A loop glutamate, met by arginines of the starting binder, is the most distinctive residue of this site on a putative polyferredoxin from the TACK group. Most of the surrounding surface is also loop, rich in glycine, proline and leucine.

The target sequence is: MSDVEGTPGLESGVVTLAVLREAGRLPPPDVLEKAVALPIIDCLEDIPCTPCRDVCPTGAITMKTMINRPELNWDACTGCTLCAQACPGLAISLVNYNFGRKSLKRPGYEDYSLVMIPYELLPIPKKGDRVNVLDRAGKLLGEAEVFSVTRSAKFGTVLVNVLVPQSIAFEVKHVEVKAQ

The starting design, a helical minibinder of 73 residues, is: GLVEIFKKIYKSKDFEEKIKIVFELIEEYKKSKDMKEKKELFKKMVRYRGQGYIRYHLRPIIRAYQELILKNQ

Modelled complex:
Amino acid sequence: MSDVEGTPGLESGVVTLAVLREAGRLPPPDVLEKAVALPIIDCLEDIPCTPCRDVCPTGAITMKTMINRPELNWDACTGCTLCAQACPGLAISLVNYNFGRKSLKRPGYEDYSLVMIPYELLPIPKKGDRVNVLDRAGKLLGEAEVFSVTRSAKFGTVLVNVLVPQSIAFEVKHVEVKAQ
Amino acid sequence: GLVEIFKKIYKSKDFEEKIKIVFELIEEYKKSKDMKEKKELFKKMVRYRGQGYIRYHLRPIIRAYQELILKNQ
């Protein structure tokens, strides 16, 4: 039977950007001026799972009850990445939208973002590698430079952090290491 | 098969039912010797995100398959 059963984001297991926007999961324009990576939380189901809330040092991530989906207070977020490291489902990436202008300061990269993506595959790419970046459905968006790799000492989670044009920053969800 | 069991996870709307299907998938994966089906499952699972705790239990299957592929190169 088809993966399409009438509800967007559930028919293939893919949460769409439109659904995330309607659910308040994308930072509003004034928040994008923060010079930090902001979490994009794809988890929209009410399930008994709390690690992202429990690890948040500022209380920016809340849940009304233990079985409610997480909600994010953008003003309280410091960009520490712990929620992405702690999420057992790898449902949280982070976007530092204005990274090119405010942090990287590399000529020609002013309109680039840093996108921090949980990565569970082998081999793990290294800083400087060029990788494919894919959207939530696995569609190729282009090639990107790996700016850095974060390895969580506490959780073991790997974040592959890629430089991408701002125009695709919220679409990028997967990294694909190119064939050698 | 394995892919059909996996598809039931994201078609279910009940959390307890999802968990039961996840454990069924794990058990069937351990029994299976069908490498084509395991490869197909791997492709679908690496794109499945956003269901937090359910995905956590699926990660060992992803890694076990990928290690097998790398070992046989």

All structures and effects on binding described here are computed predictions, not laboratory measurements. Each mutant is made from, and compared with, the best design so far, called the template. Residues belong to the binder unless marked as the target's.

Against the target, the Gly50 to His mutant is predicted to perform worse than the template. Gly50, in the loop between helices 3 and 4, grazes target Asp42, Cys43 and Leu44, whereas the mutant cannot be placed reliably. The loop may need glycine's small size or backbone freedom.

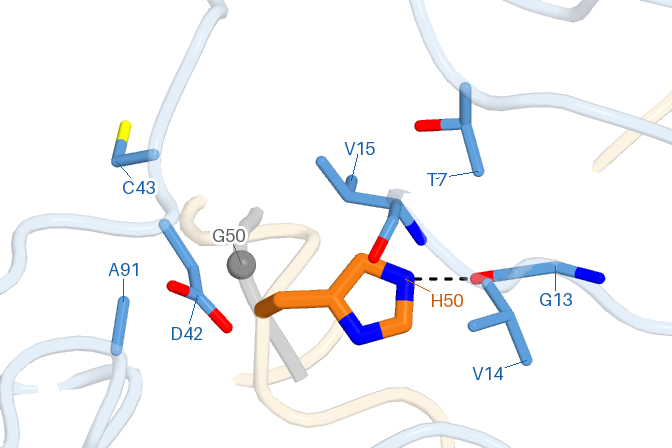
Gly50 to His near target Asp42 and Cys43, with the old residue gray, the new one orange and the target's residues blue. The close-ups each come from a single predicted structure, whose polar contacts are dashed; the text counts only contacts that most of the models share.

Val46 to Glu seems, in the model, to diminish affinity. Val46 on helix 3 rests against target Leu121, and with glutamate no dependable complex emerges. An acid probably sits poorly beside this leucine and the like-charged target Glu120.

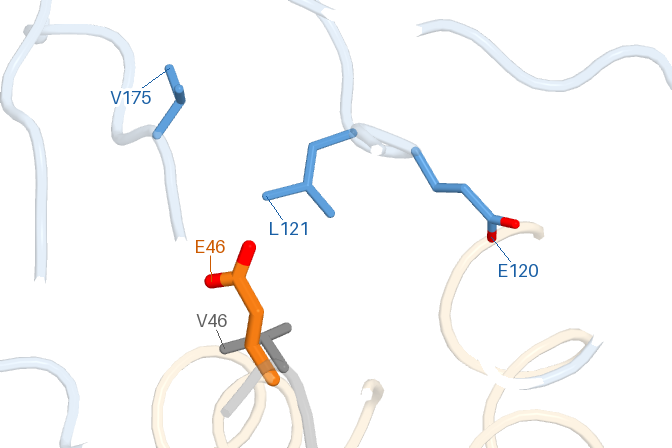
Val46 to Glu beside target Glu120 and Leu121.

With Tyr10 to Leu and Arg63 to Ile installed, the design is expected to be a superior binder, and it becomes the template. On helix 1, Leu10 keeps the tyrosine's contacts with target Ser12 and Gly13 and adds target Glu11. On helix 4, Ile63 gives up the arginine's faint contact with target Glu120. The leucine's packing may help, but neither replacement is tested alone.

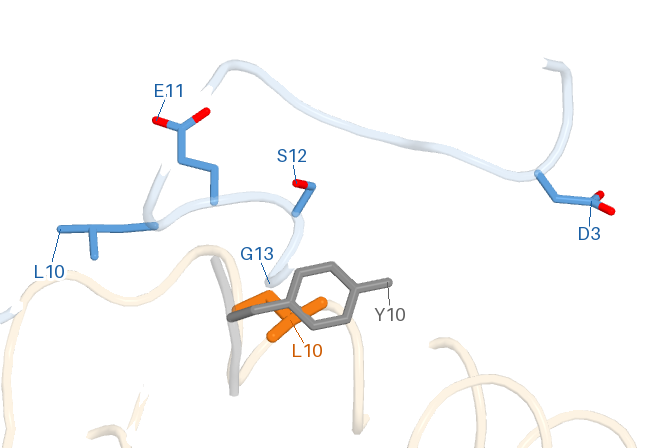
Tyr10 to Leu with target Glu11, Ser12 and Gly13.

Phe15 to Tyr gives a likely better binder than the template, as modelled, and is carried forward. Either ring, projecting from helix 2, lies against target Ile47 and Pro48, so the local contacts do not explain the gain. Elsewhere, Tyr53 now meets target Pro88.

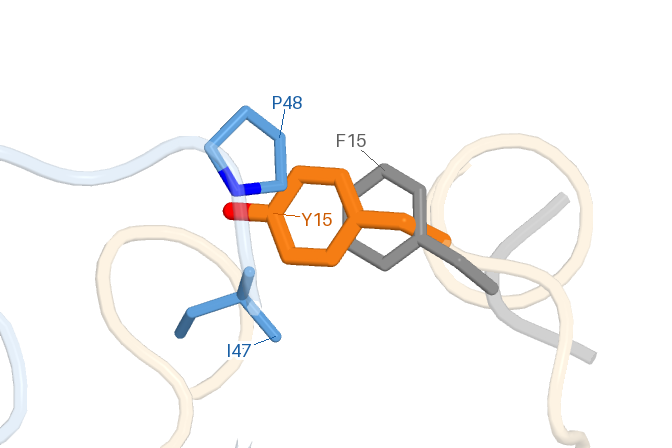
Phe15 to Tyr against target Ile47 and Pro48.

The mutant combining Val46 to Thr, Arg47 to Glu, Arg49 to Met and Arg55 to Met is predicted to perform far worse than the template. Beforehand, Arg47 touches target Gly138 and His174, Arg49 hydrogen-bonds to target Leu90, Pro118 and His174, and Arg55 forms a salt bridge with target Glu120. Afterwards the binder finds no convincing position, plausibly because so much positive charge and hydrogen bonding is removed together.

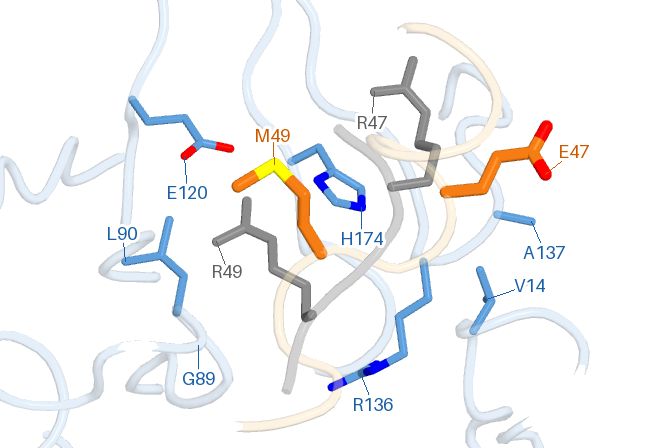
Arg49 to Met and Arg47 to Glu, laid onto the earlier design's pose, near target Leu90, Glu120 and His174.

Arg55 to Ile seems to diminish predicted affinity sharply. From helix 4, the arginine lies over target Gly89 and pairs with target Glu120, while isoleucine makes no lasting contact. Tyr53 also leaves target Pro88. A short, branched hydrocarbon apparently lacks the reach and charge needed here.

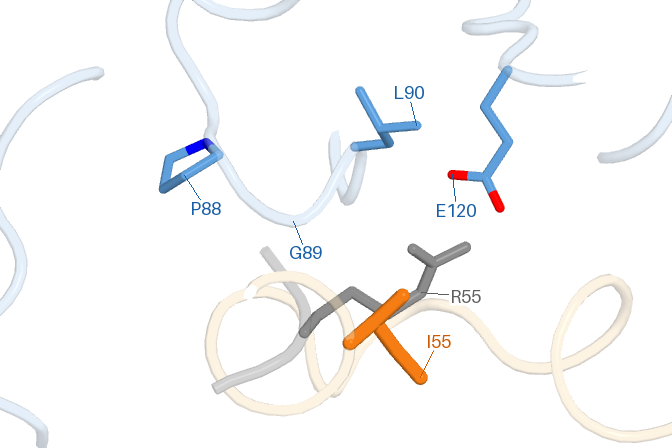
Arg55 to Ile near target Gly89 and Glu120.

With Gln51 to Tyr installed, the design is expected to be an equivalent binder, and the template is unchanged. This loop position still packs against target Glu45 but no longer hydrogen-bonds to it. Either that bond is worth little or the ring makes up for it.

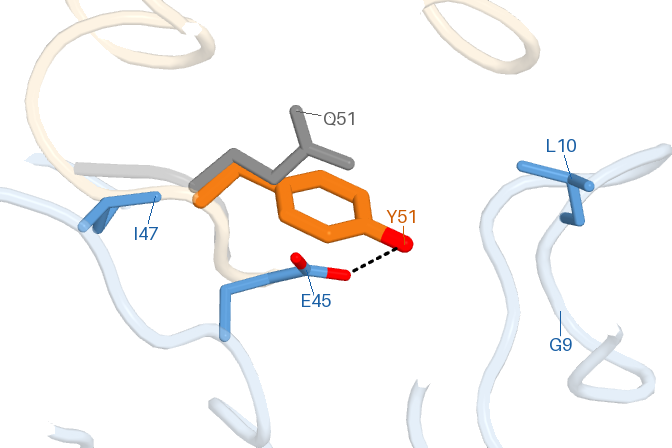
Gln51 to Tyr beside target Glu45 and Ile47.

Lys11 to Arg, Val46 to Lys, Gly50 to His and Arg55 to His together give a binder predicted to be poorer than the template. The binder shifts, and His50 gains contacts that include target Leu90, Glu120 and His174, but loses the glycine's backbone hydrogen bond to target Gly89. His55 offers target Glu120 a hydrogen bond in place of the salt bridge, while Arg11 and Lys46 only skim the surface. The new contacts apparently do not repay those lost.

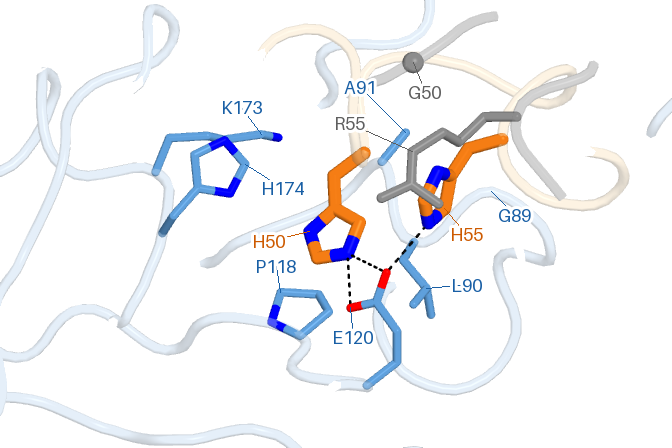
Gly50 to His and Arg55 to His near target Gly89, Glu120 and His174, with the old binder laid onto the new pose.

Against the target, the Arg55 to Val mutant is computed to perform far worse than the template. Valine still touches target Gly89, but the salt bridge from this position is gone. Arg49 now pairs with target Glu120 and releases the backbone of target Leu90, which suggests that a borrowed arginine is no substitute.

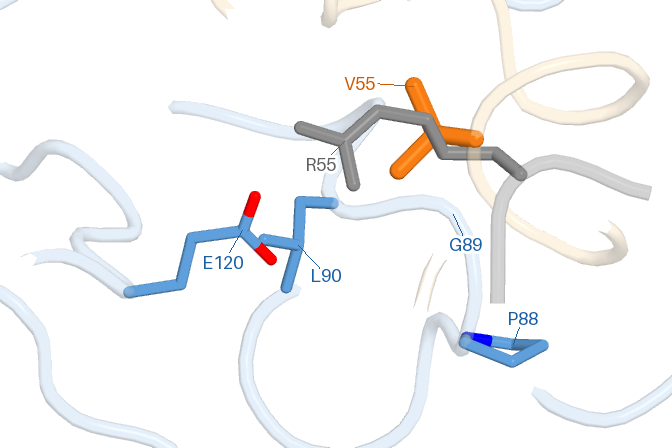
Arg55 to Val with target Gly89, Leu90 and Glu120.

Leu10 to Lys, Arg47 to Val, Gly50 to Val and Glu67 to Ser jointly seem to diminish modelled affinity greatly. In the template, Leu10 covers target Glu11 to Gly13, Arg47 meets target Gly138, and Gly50 bonds to target Gly89, while Glu67 has no stable partner. The mutant yields no trustworthy complex. Crowding at position 50 is one possible cause among several.

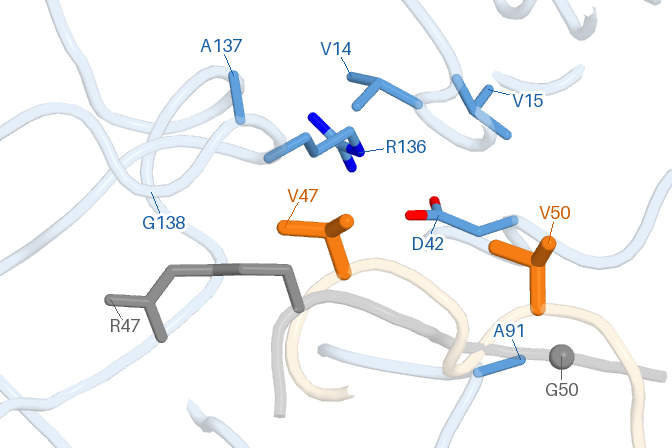
Arg47 to Val and Gly50 to Val near target Asp42, Ala91 and Gly138.

With Arg55 to Tyr installed, the design is expected to be a far inferior binder. Tyrosine contacts target Gly89 and hydrogen-bonds to target Glu120, yet the binder moves, losing contacts with target Ser12, Pro48 and Gly138. Taken with isoleucine and valine, this suggests that position 55 needs a positive charge as well as length.

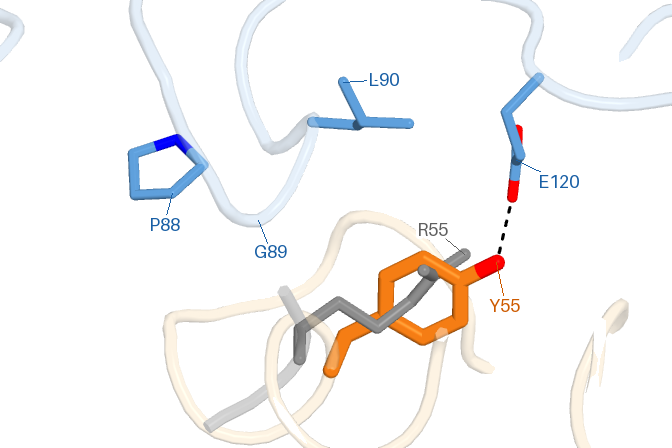
Arg55 to Tyr beside target Gly89 and Glu120.

Tyr48 to Trp gives a likely better binder than the template in the prediction, and is retained. Both rings, in the loop after helix 3, lie on target Gly13, and Arg47 now also reaches target Ala137. Glycine leaves its backbone exposed, and the broader indole may cover it more fully.

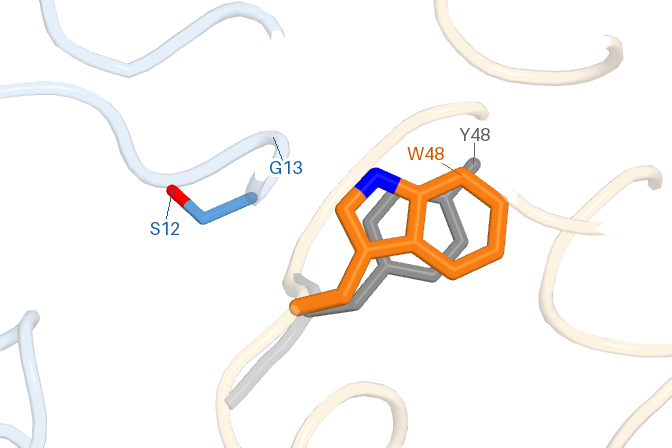
Tyr48 to Trp with target Ser12 and Gly13.

The mutant carrying Phe42 to Asn and Ile62 to Leu is predicted to perform far worse than the template. Phe42 on helix 3 leans on target Leu121, a contact that the small, polar asparagine loses. Position 62 on helix 4 only brushes target Glu120 and Leu121 with either side chain. The missing ring is thus the likelier cause, although it is not isolated.

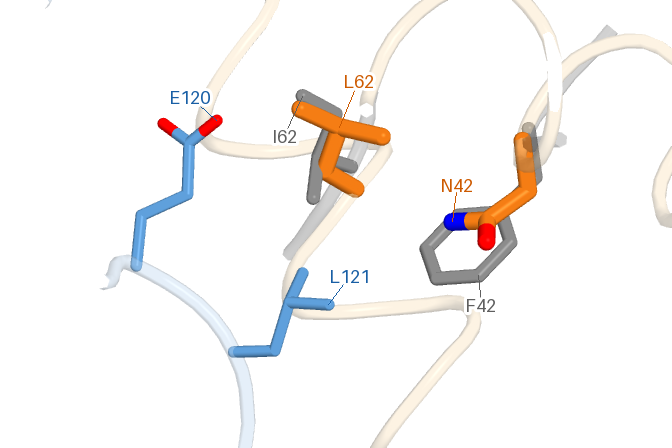
Ile62 to Leu and Phe42 to Asn near target Glu120 and Leu121.

Leu10 to Tyr, Val46 to Lys, Trp48 to Tyr and Gln66 to His together seem to diminish computed affinity. Tyr10 touches more of the target than leucine does, but Tyr48 scarcely reaches target Gly13, and Lys46 stays peripheral. On helix 4, His66 keeps the hydrogen bond to the backbone of target Leu122 without packing against that residue, and Phe42 leaves target Leu121. These scattered losses may add up.

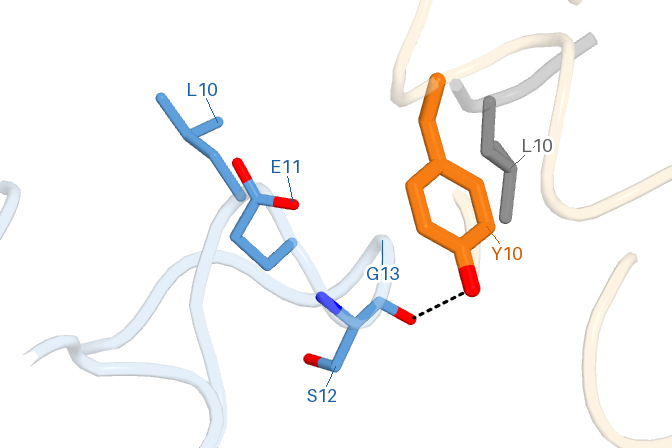
Leu10 to Tyr with target Leu10, Glu11, Ser12 and Gly13.

With Lys11 to Arg, Gln51 to Tyr, Tyr56 to Leu and Ile63 to Arg installed, the design is expected to be a superior binder, and all four enter the template. Previously idle positions engage, as Arg11 forms a salt bridge with target Glu11 and the restored Arg63 lies against target Leu122. Tyr51 and Leu56 preserve packing against target Glu45 and Pro88, respectively. The arginine contacts could explain the gain, but credit cannot be assigned singly.

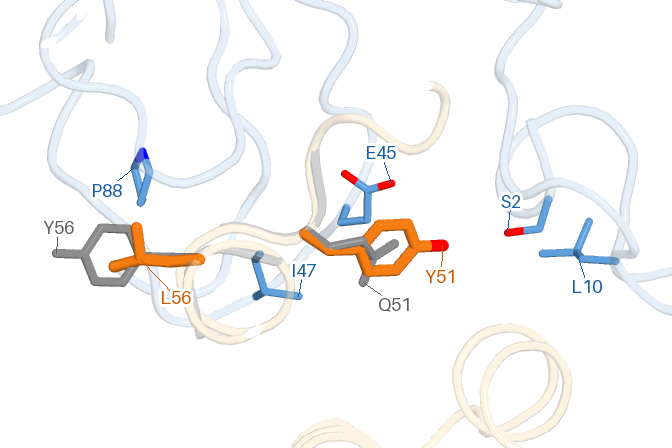
Gln51 to Tyr and Tyr56 to Leu with target Glu45, Ile47 and Pro88.

Val46 to Lys, Gly50 to His, Tyr51 to Gln and Lys71 to Arg give a binder predicted to be far poorer than the template. His50 trades the backbone bond to target Gly89 for a hydrogen bond to target Gly13 and contact with target Cys43. Gln51 still meets target Glu45, Lys46 is marginal and Arg71 stays unengaged. Suspicion again falls on the loss of glycine.

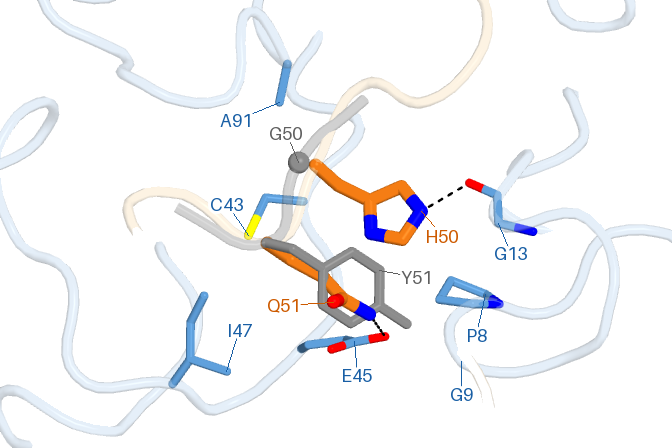
Gly50 to His and Tyr51 to Gln near target Gly13, Cys43 and Glu45.

Against the target, the Leu70 to Glu mutant is computed to perform worse than the template. Leu70, late in helix 4, sits against target Leu122, which glutamate hardly contacts, and Gln66 loses its packing there too. A carboxylate is presumably a poor cover for this hydrophobic side chain.

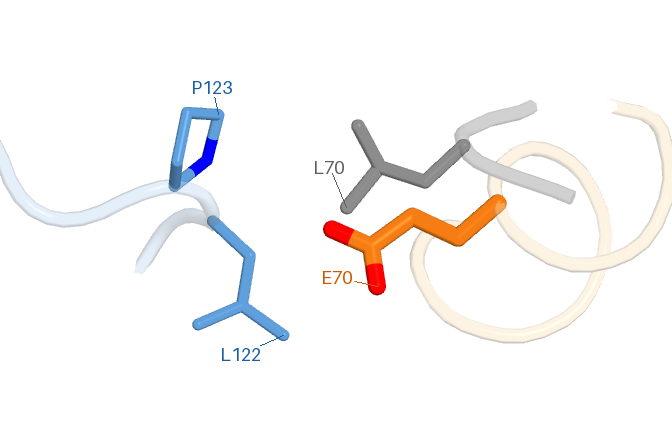
Leu70 to Glu beside target Leu122 and Pro123.

Arg49 to Leu seems to diminish predicted affinity severely. The loop arginine hydrogen-bonds to target His174 and the backbone of target Leu90 while resting against both. Leucine, whose side chain cannot donate hydrogen bonds, retains only packing with that histidine. The binder shifts and Arg11 loses its salt bridge, suggesting that Arg49 helps to position the whole interface.

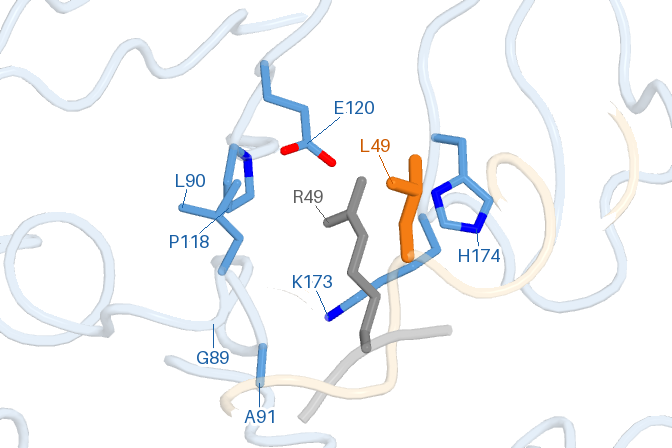
Arg49 to Leu among target Leu90, Pro118 and His174.

The best design overall carries Tyr10 to Leu, Lys11 to Arg, Phe15 to Tyr, Tyr48 to Trp, Gln51 to Tyr and Tyr56 to Leu. It is predicted to bind far better than the starting design, and its interface is modelled with confidence.

Its sequence is: GLVEIFKKILRSKDYEEKIKIVFELIEEYKKSKDMKEKKELFKKMVRWRGYGYIRLHLRPIIRAYQELILKNQ

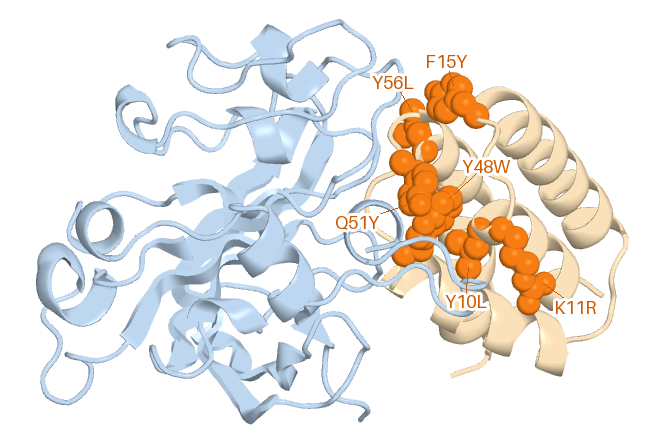
The final complex, with the target pale blue, the binder pale orange and the side chains that differ from the start as orange spheres.

For this target, the predictions favor a binder centred on Arg55, paired with target Glu120, and Arg49, hydrogen-bonded to target Leu90 and His174. Arg59 shares the same glutamate, though it is never varied. Glycine is preferred at position 50, where the backbone bonds to target Gly89.

Around this centre, the predictions favor tryptophan at 48 over target Gly13, tyrosine at 15 against target Ile47 and Pro48, and leucine at 70 on target Leu122. Support for Phe42 on target Leu121, Gln66 on target Leu122, and Leu10 and Arg11 near target Glu11 comes only from combined replacements. Position 51 accepts glutamine or tyrosine. The changes to avoid, on these predictions, are uncharged side chains at 49 or 55, added bulk at 50, and glutamate at 46 or 70 beside the target's leucines.